# Editing a nanobody against a PaaX family regulator

The starting design was a 118-residue nanobody that lay across a mostly helical face of its target, a PaaX family transcriptional regulator C-terminal domain-containing protein from Actinomycetes.

Target: MQAGQARRVDPAGSAGEERDLIAQAWDLAAIRPLFTDFVERFAGLDPATDEDAFVARLRMVHAWRLVFDRDPRLPVEFLPPDWPGTAATDLFIDNWLTWYEAADRWWRGLCAG

Starting nanobody: QVKLEESGGGLVQAGGSLRLSCAASGSVDDILLMGWFRQAPGKEREFVADISIARGRTYYADSVKGRFTIYRDNYKNTVYLQMNSLKPEDTAVYYCNALDMYIVREYWGQGTQVTVSS

Folding the sequences together gives this model.
């Protein structure tokens, strides 16, 4: 039994090598700012009226679709630490739920009226 | 296209518990959120609880925090709502809801009645 056999000799840091290959294939450096710009644009918004919530939600959905087209959707273990996609997704969900009732109220009032 | 099937509703006395289930089928790979809304007679539909599919992060309406728990069975694409300390005010039709990330489209279940008697 060889000490340091294949299990002890990590196959060239296989997780690190997989991350390197993924970064080359997906150009993660070019994708990263799409997510950080999304977070900057939509963090801290507090729509004052039902109409403002409806509009903010539409603008966020449009921006998200553009970012989503470029998202590699890789498992988290293959992404760099602090990958901004997680923060952007959490922000999307937080805003979606926070704005939901106001936006829905505006839309229903518009359709009913 | 996504289909949502709810179960677990029923009649329960105040202070009791129920567990709702929602199973998703179809094109489930792009589901971002699954959870529950409810609608009492003559009232508008309101948010109850959601769970993010990717991270398992949970979200609750203030009126149910501490009493309701949402969780997911990763193998079955099924979301559960454990409802404890039920009050007559919780009486409603409970609807499963899913949000598709790709086209940002909502899907709704048929609803399951929860009735909490005094």
């Amino acid at each position: 039994m060889q000490a340091g056999q294949a299990r002890r000799v990590d196959p060239a840091g296989s997780a690190g090598e997989e991350r390197d290959l993924i970064a080359q294939a997906w150009d993660l450096a070019a994708i990263r700012p799409l997510f950080t710009d999304f977070v900057e644009r939509f963090a801290g918004l507090d729509p004052a009226t039902d109409e403002d919530a409806f509009v903010a939600r539409l603008r966020m959905v449009h921006a998200w679709r553009l970012v989503f087209d470029r998202d590699p959707r890789l498992p988290v273990e293959f992404l760099p630490p602090d990958w901004p996609g997680t923060a952007a997704t959490d922000l999307f969900i937080d805003n979606w739920l926070t704005w939901y009732e106001a936006a829905d109220r505006w839309w229903r009032g518009l359709c009913a009226g | 296209q996504v289909k949502l099937e709810e179960s677990g509703g029923g009649l329960v006395q105040a202070g009791g518990s129920l567990r709702l289930s929602c199973a998703a089928s179809g094109s489930v790979d792009d589901i971002l959120l699954m959870g529950w809304f409810r609608q009492a007679p003559g009232k508008e539909r309101e948010f109850v609880a959601d769970i993010s599919i990717a991270r398992g992060r949970t979200y609750y309406a203030d009126s149910v925090k501490g009493r309701f728990t949402i969780y997911r069975d990763n193998y079955k694409n099924t979301v559960y709502l454990q409802m404890n300390s039920l009050k007559p005010e919780d009486t409603a039709v409970y609807y499963c809801n899913a949000l598709d990330m790709y086209i940002v489209r909502e899907y709704w279940g048929q609803g399951t009645q929860v009735t909490v008697s005094s």

The binder's CDR3 covered an aromatic patch around target W64, F68 and W96. CDR1 met target F92 and I93, CDR2 reached the acidic D90 and D94, and the framework leaned against target L97 and Y100. Numbering runs sequentially along each chain, without an antibody scheme.

Nothing here was measured: the structures were modelled, and every effect on binding was a computed judgment of the interface.

## Y102K + I103T

The first candidate changed neighbors in CDR3, where Y102 rested against target F68 and I103 made a backbone hydrogen bond to target R65. Computed binding went up sharply, and both edits were carried forward. The new residues kept the same contacts. More polar side chains may have suited this spot, but neither edit could be credited alone.

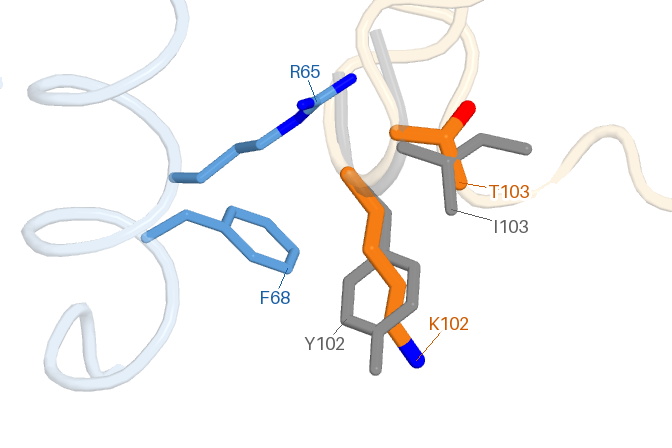
Y102K + I103T beside target R65 and F68, with old side chains gray, new ones orange and target residues blue. Each close-up shows one of several predicted models, with close polar atoms joined by dashes; only those that persist from model to model count as bonds in the text.

## T103V

Next, valine replaced the new threonine, which held the backbone bond to target R65. This was predicted to weaken binding relative to the best design so far, so threonine stayed. The bond survived, but binder M101 lost its backbone bond to target W64 and touched target F92, which binder V104 left. Since valine and threonine are similar in shape, the hydroxyl may have helped position the loop.

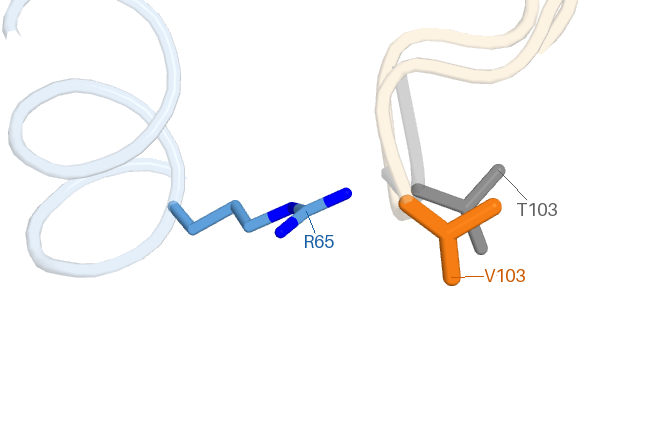
T103V beside target R65.

## D50Q + L99K

D50 in CDR2 touched target L97, while L99 in CDR3 lay against target W96. With glutamine and lysine there, computed binding fell steeply. Both contacts persisted, but binder E106 lost its hold on target Y100. A charge among hydrophobic residues was a plausible cost, although lysine was not tested alone.

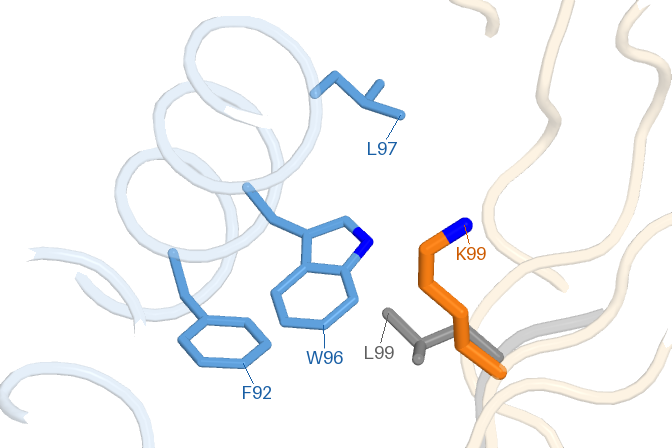
L99K among target F92, W96 and L97.

## M101I

M101 in CDR3 nestled against target W64 and F68, with a backbone hydrogen bond to W64. Isoleucine left computed binding about level and was not adopted. It reproduced those contacts, suggesting that another hydrophobic side chain of similar size could do the job.

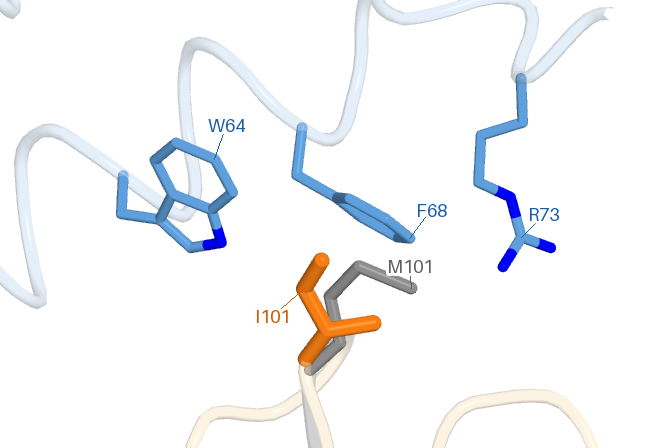
M101I near target W64, F68 and R73.

## D30I

In CDR1, isoleucine replaced D30, which formed a salt bridge with target R73. Computed binding hardly moved, and aspartate stayed. Isoleucine found no lasting partner, and binder F47 lost a backbone bond to target E101. The bridge apparently contributed little, as often happens when water competes for the charges.

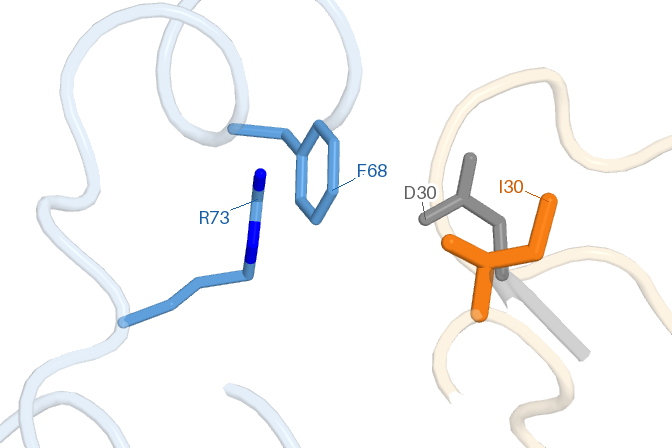
D30I near target F68 and R73.

## D30G + R55M

This candidate removed both D30, the partner of target R73, and CDR2's R55, which touched target T86 and bridged to D90. The pair was predicted to weaken binding greatly. Glycine made no stable contact, and methionine only grazed D90. Binder R57 also lost its bridge to D90, while binder M101 took over from L32 against target F92 and I93. Given the tolerance of D30I, the missing arginine or glycine's flexibility seemed the likelier cause.

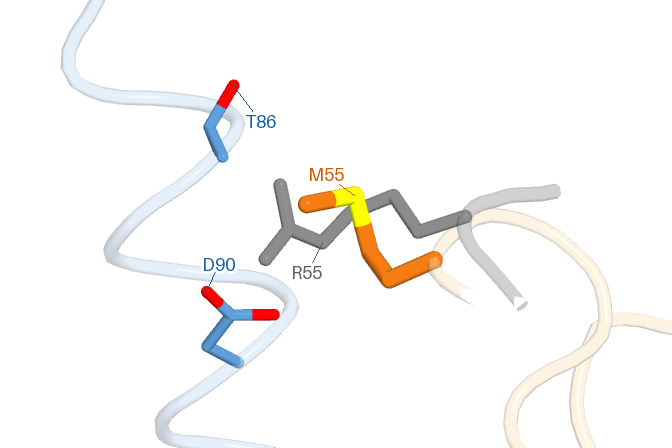
R55M beside target T86 and D90.

## L32I + L99Y

Here the edits fell on CDR1's L32, against target F92 and I93, and CDR3's L99, against target W96. Computed binding dropped a long way. The nanobody could not be placed reliably, so no new contacts could be read. Altered branching or tyrosine's bulk might have spoiled a close fit.

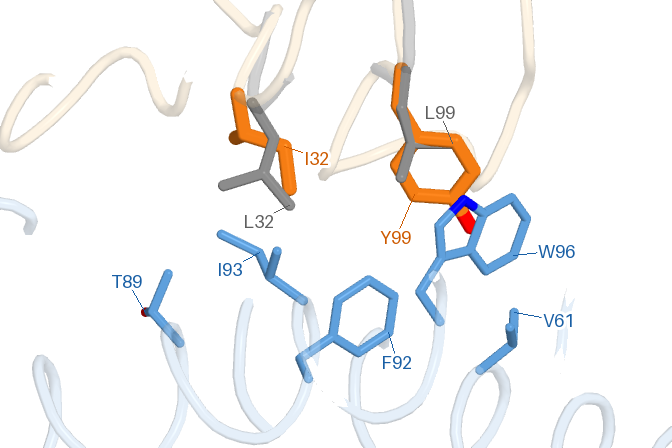
L32I + L99Y laid onto the earlier design's pose, with target V61, T89, F92, I93 and W96.

## R57Y

R57 in CDR2 formed salt bridges with target D90 and D94. Exchanging it for tyrosine was predicted to weaken binding. The ring merely brushed D90, and binder F47 lost its backbone bond to target E101. This acidic stretch of helix probably needed a positive partner.

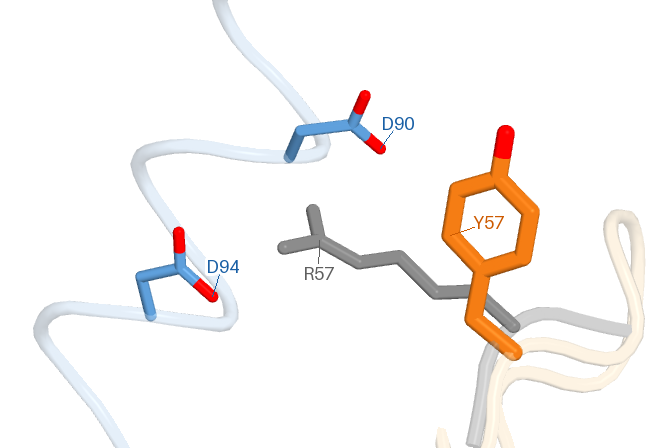
R57Y beside target D90 and D94.

## L33Y + T103D

L33 in CDR1 touched target I93, and T103 in CDR3 made its backbone bond to target R65. Tyrosine and aspartate together sent computed binding far down. Y33 met target W96 and hydrogen-bonded to it, and D103 kept the R65 bond, but binder F47 and M101 lost their backbone bonds to the target. The new contact may have come at the expense of the wider fit, though either edit could have been responsible.

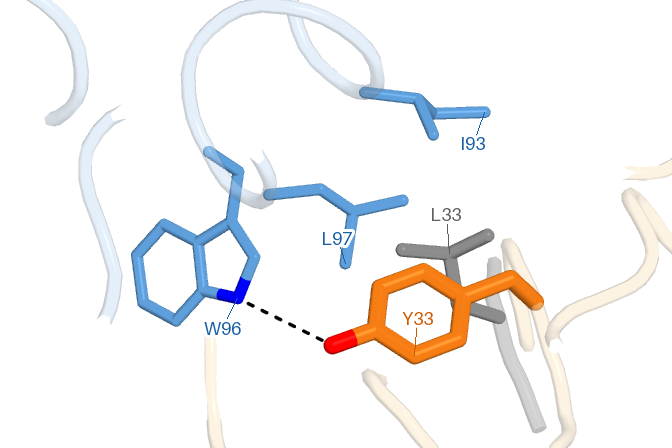
L33Y among target I93, W96 and L97.

## V104I

V104 in CDR3 sat among target V61, F92 and W96. Enlarging it to isoleucine made no appreciable difference to computed binding, so valine remained. Isoleucine kept those neighbors and also reached target W64. The pocket seemed to have room for an extra carbon without rewarding it.

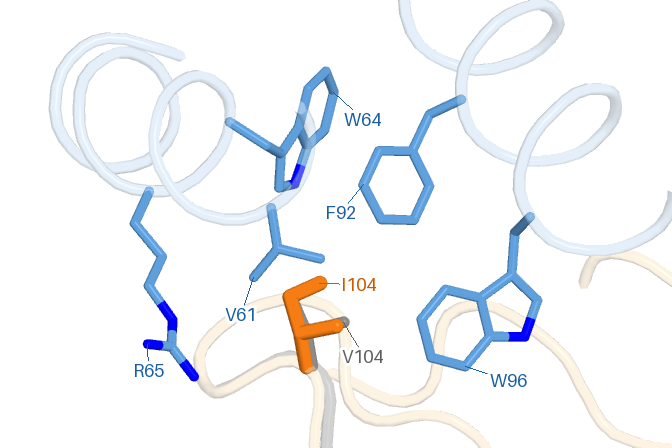
V104I among target V61, W64, R65, F92 and W96.

## E106N

E106 in CDR3 lay along target W96 and Y100 and hydrogen-bonded to the latter. Asparagine was predicted to weaken binding severely. No dependable pose emerged, but a shorter, neutral side chain plausibly could not reach the tyrosine as glutamate had.

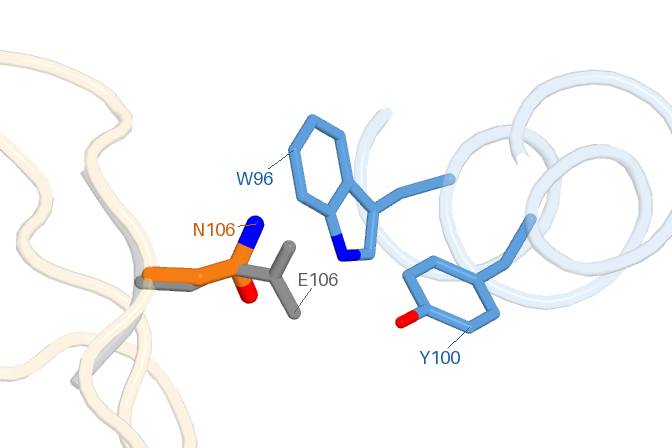
E106N with target W96 and Y100.

## D30S + E106N

The same edit then came with serine at binder position 30, replacing the partners of target R73, W96 and Y100. Again computed binding went far down, and the nanobody's placement was uncertain. E106N alone was enough for such a loss, and serine did not rescue it.

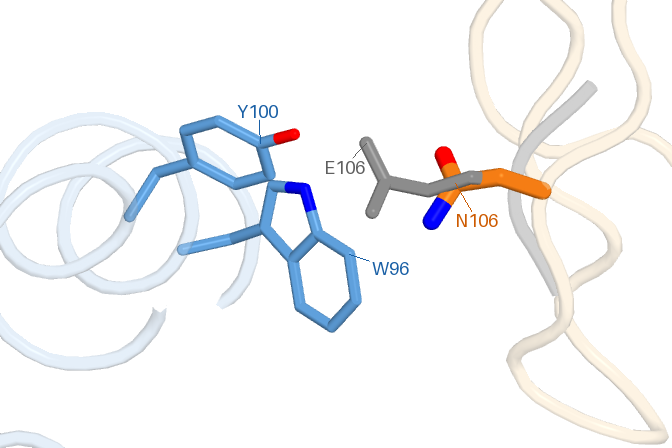
E106N in the paired candidate, with target W96 and Y100.

## L32I + S52T

Binder L32 contacted target F92 and I93, while S52 in CDR2 only skimmed I93. Changing both lowered computed binding substantially. Isoleucine kept leucine's partners and threonine settled against I93, yet binder R55 left target T86 and binder R57 lost its bridge to target D90. Branching near the backbone may have displaced CDR2, though the edits' effects could not be separated.

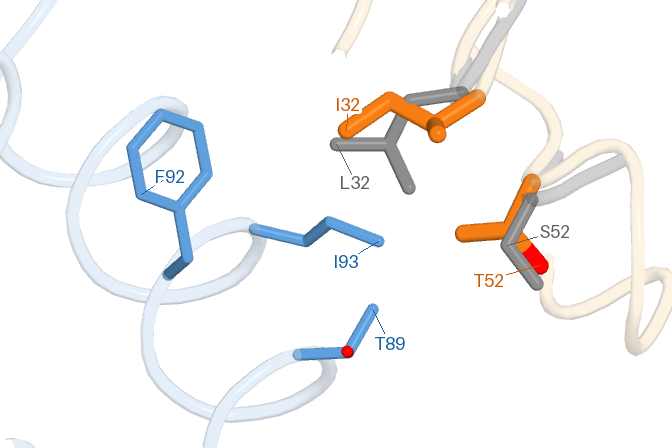
L32I + S52T near target T89, F92 and I93.

## R105E

The binder's own R105, in CDR3, had no persistent contact with the target. Reversing its charge was predicted to strengthen binding, and the edit joined the best design so far. Glutamate had no steady partner either, so contacts did not explain the gain. Longer-range electrostatics or loop shape might have contributed.

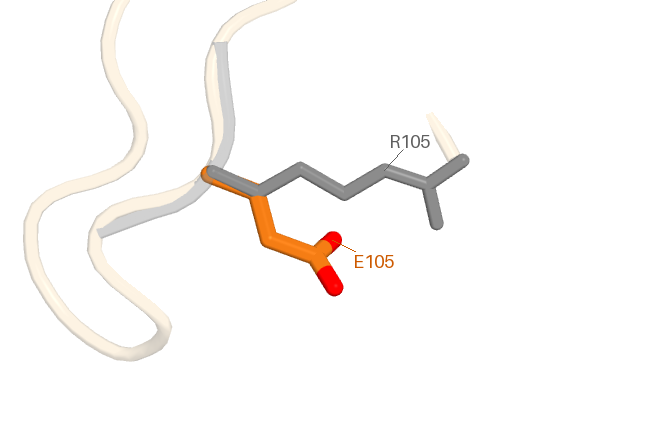
R105E on the binder, with no target residue close enough to be drawn.

## L99D

This candidate put aspartate in place of binder L99, the neighbor of target W96. Computed binding plunged, and the complex had no trustworthy arrangement. Burying a charge against tryptophan was probably costly, a reading that also fitted the earlier lysine.

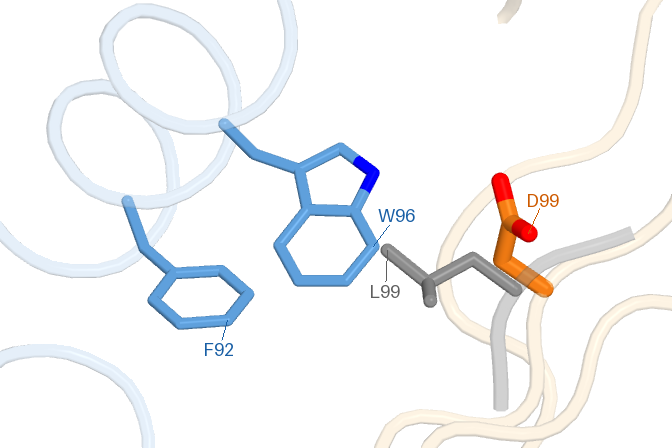
L99D with target F92 and W96.

## L32P + L33M

Both CDR1 leucines touched target I93, and L32 also met target F92. Proline and methionine were predicted to weaken binding markedly. M33 reached target I93 and L97, and binder M101 gained target F92 and I93, but P32 lost steady contact. Binder D30 also parted from target R73, and binder E46 came near the like-charged target E101. Proline may have distorted the loop, although it was not tried alone.

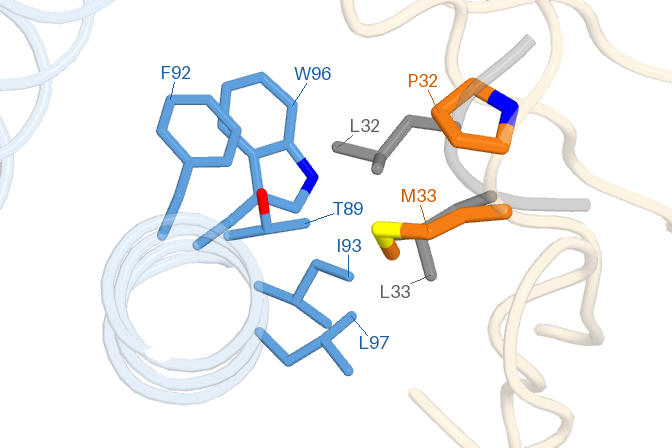
L32P + L33M among target T89, F92, I93, W96 and L97.

## D50A

Binder D50, still against target L97, was trimmed to alanine. Computed binding rose, and the edit was kept. Alanine made only glancing contact with L97, while framework W108 gained contact with target Y100. Removing a charge beside leucine probably helped. Glutamine had also removed it, but L99K could have masked any benefit.

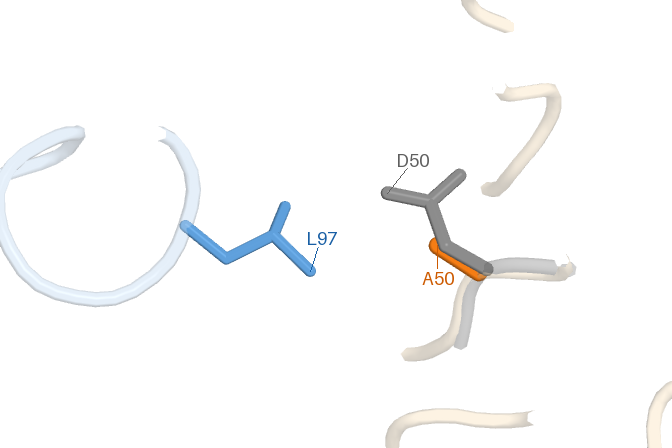
D50A beside target L97.

## V104D

Aspartate replaced binder V104 in its pocket of target V61, F92 and W96. The edit was predicted to weaken binding by a wide margin. D104 kept V61 and gained a salt bridge to target R65, but left both aromatic rings. Binder M101 lost its backbone bond to target W64, and binder E106 let go of target Y100. The new bridge apparently could not replace the hydrophobic fit that valine and isoleucine shared.

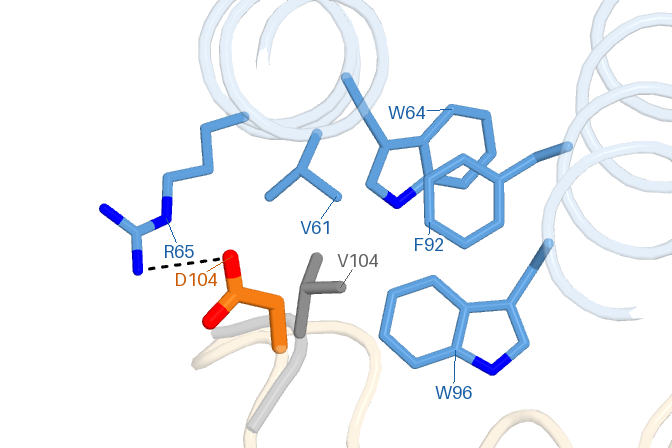
V104D among target V61, W64, R65, F92 and W96.

## The final design and what this target wants

The best design overall carried D50A + Y102K + I103T + R105E and was predicted to bind far more strongly than the start, with a confidently modelled interface.

Final nanobody: QVKLEESGGGLVQAGGSLRLSCAASGSVDDILLMGWFRQAPGKEREFVAAISIARGRTYYADSVKGRFTIYRDNYKNTVYLQMNSLKPEDTAVYYCNALDMKTVEEYWGQGTQVTVSS

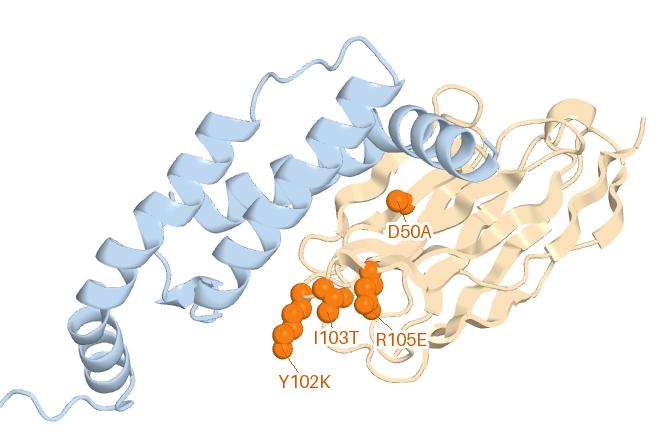
The final complex, with the target pale blue, the binder pale orange and side chains that differ from the start as orange spheres.

The predictions favored an aliphatic core on the binder: leucines at 32 and 33 around target I93, leucine at 99 against target W96, methionine or isoleucine at 101 against target W64 and F68, and valine or isoleucine at 104. The evidence for 32 and 33 came only from paired edits.

Around that core, they favored binder E106 facing target Y100, and arginine at 57, probably also at 55, facing the target's acidic patch. The gains came from small, neutral alanine at 50, lysine at 102 together with threonine at 103, and glutamate at 105. The salt bridge from binder D30 appeared dispensable.

The predictions argued against putting charges at binder positions 99 or 104, swapping E106 for a shorter amide, or removing the CDR2 arginines. A new hydrogen bond or salt bridge was no sign of stronger computed binding when established contacts were lost along with it.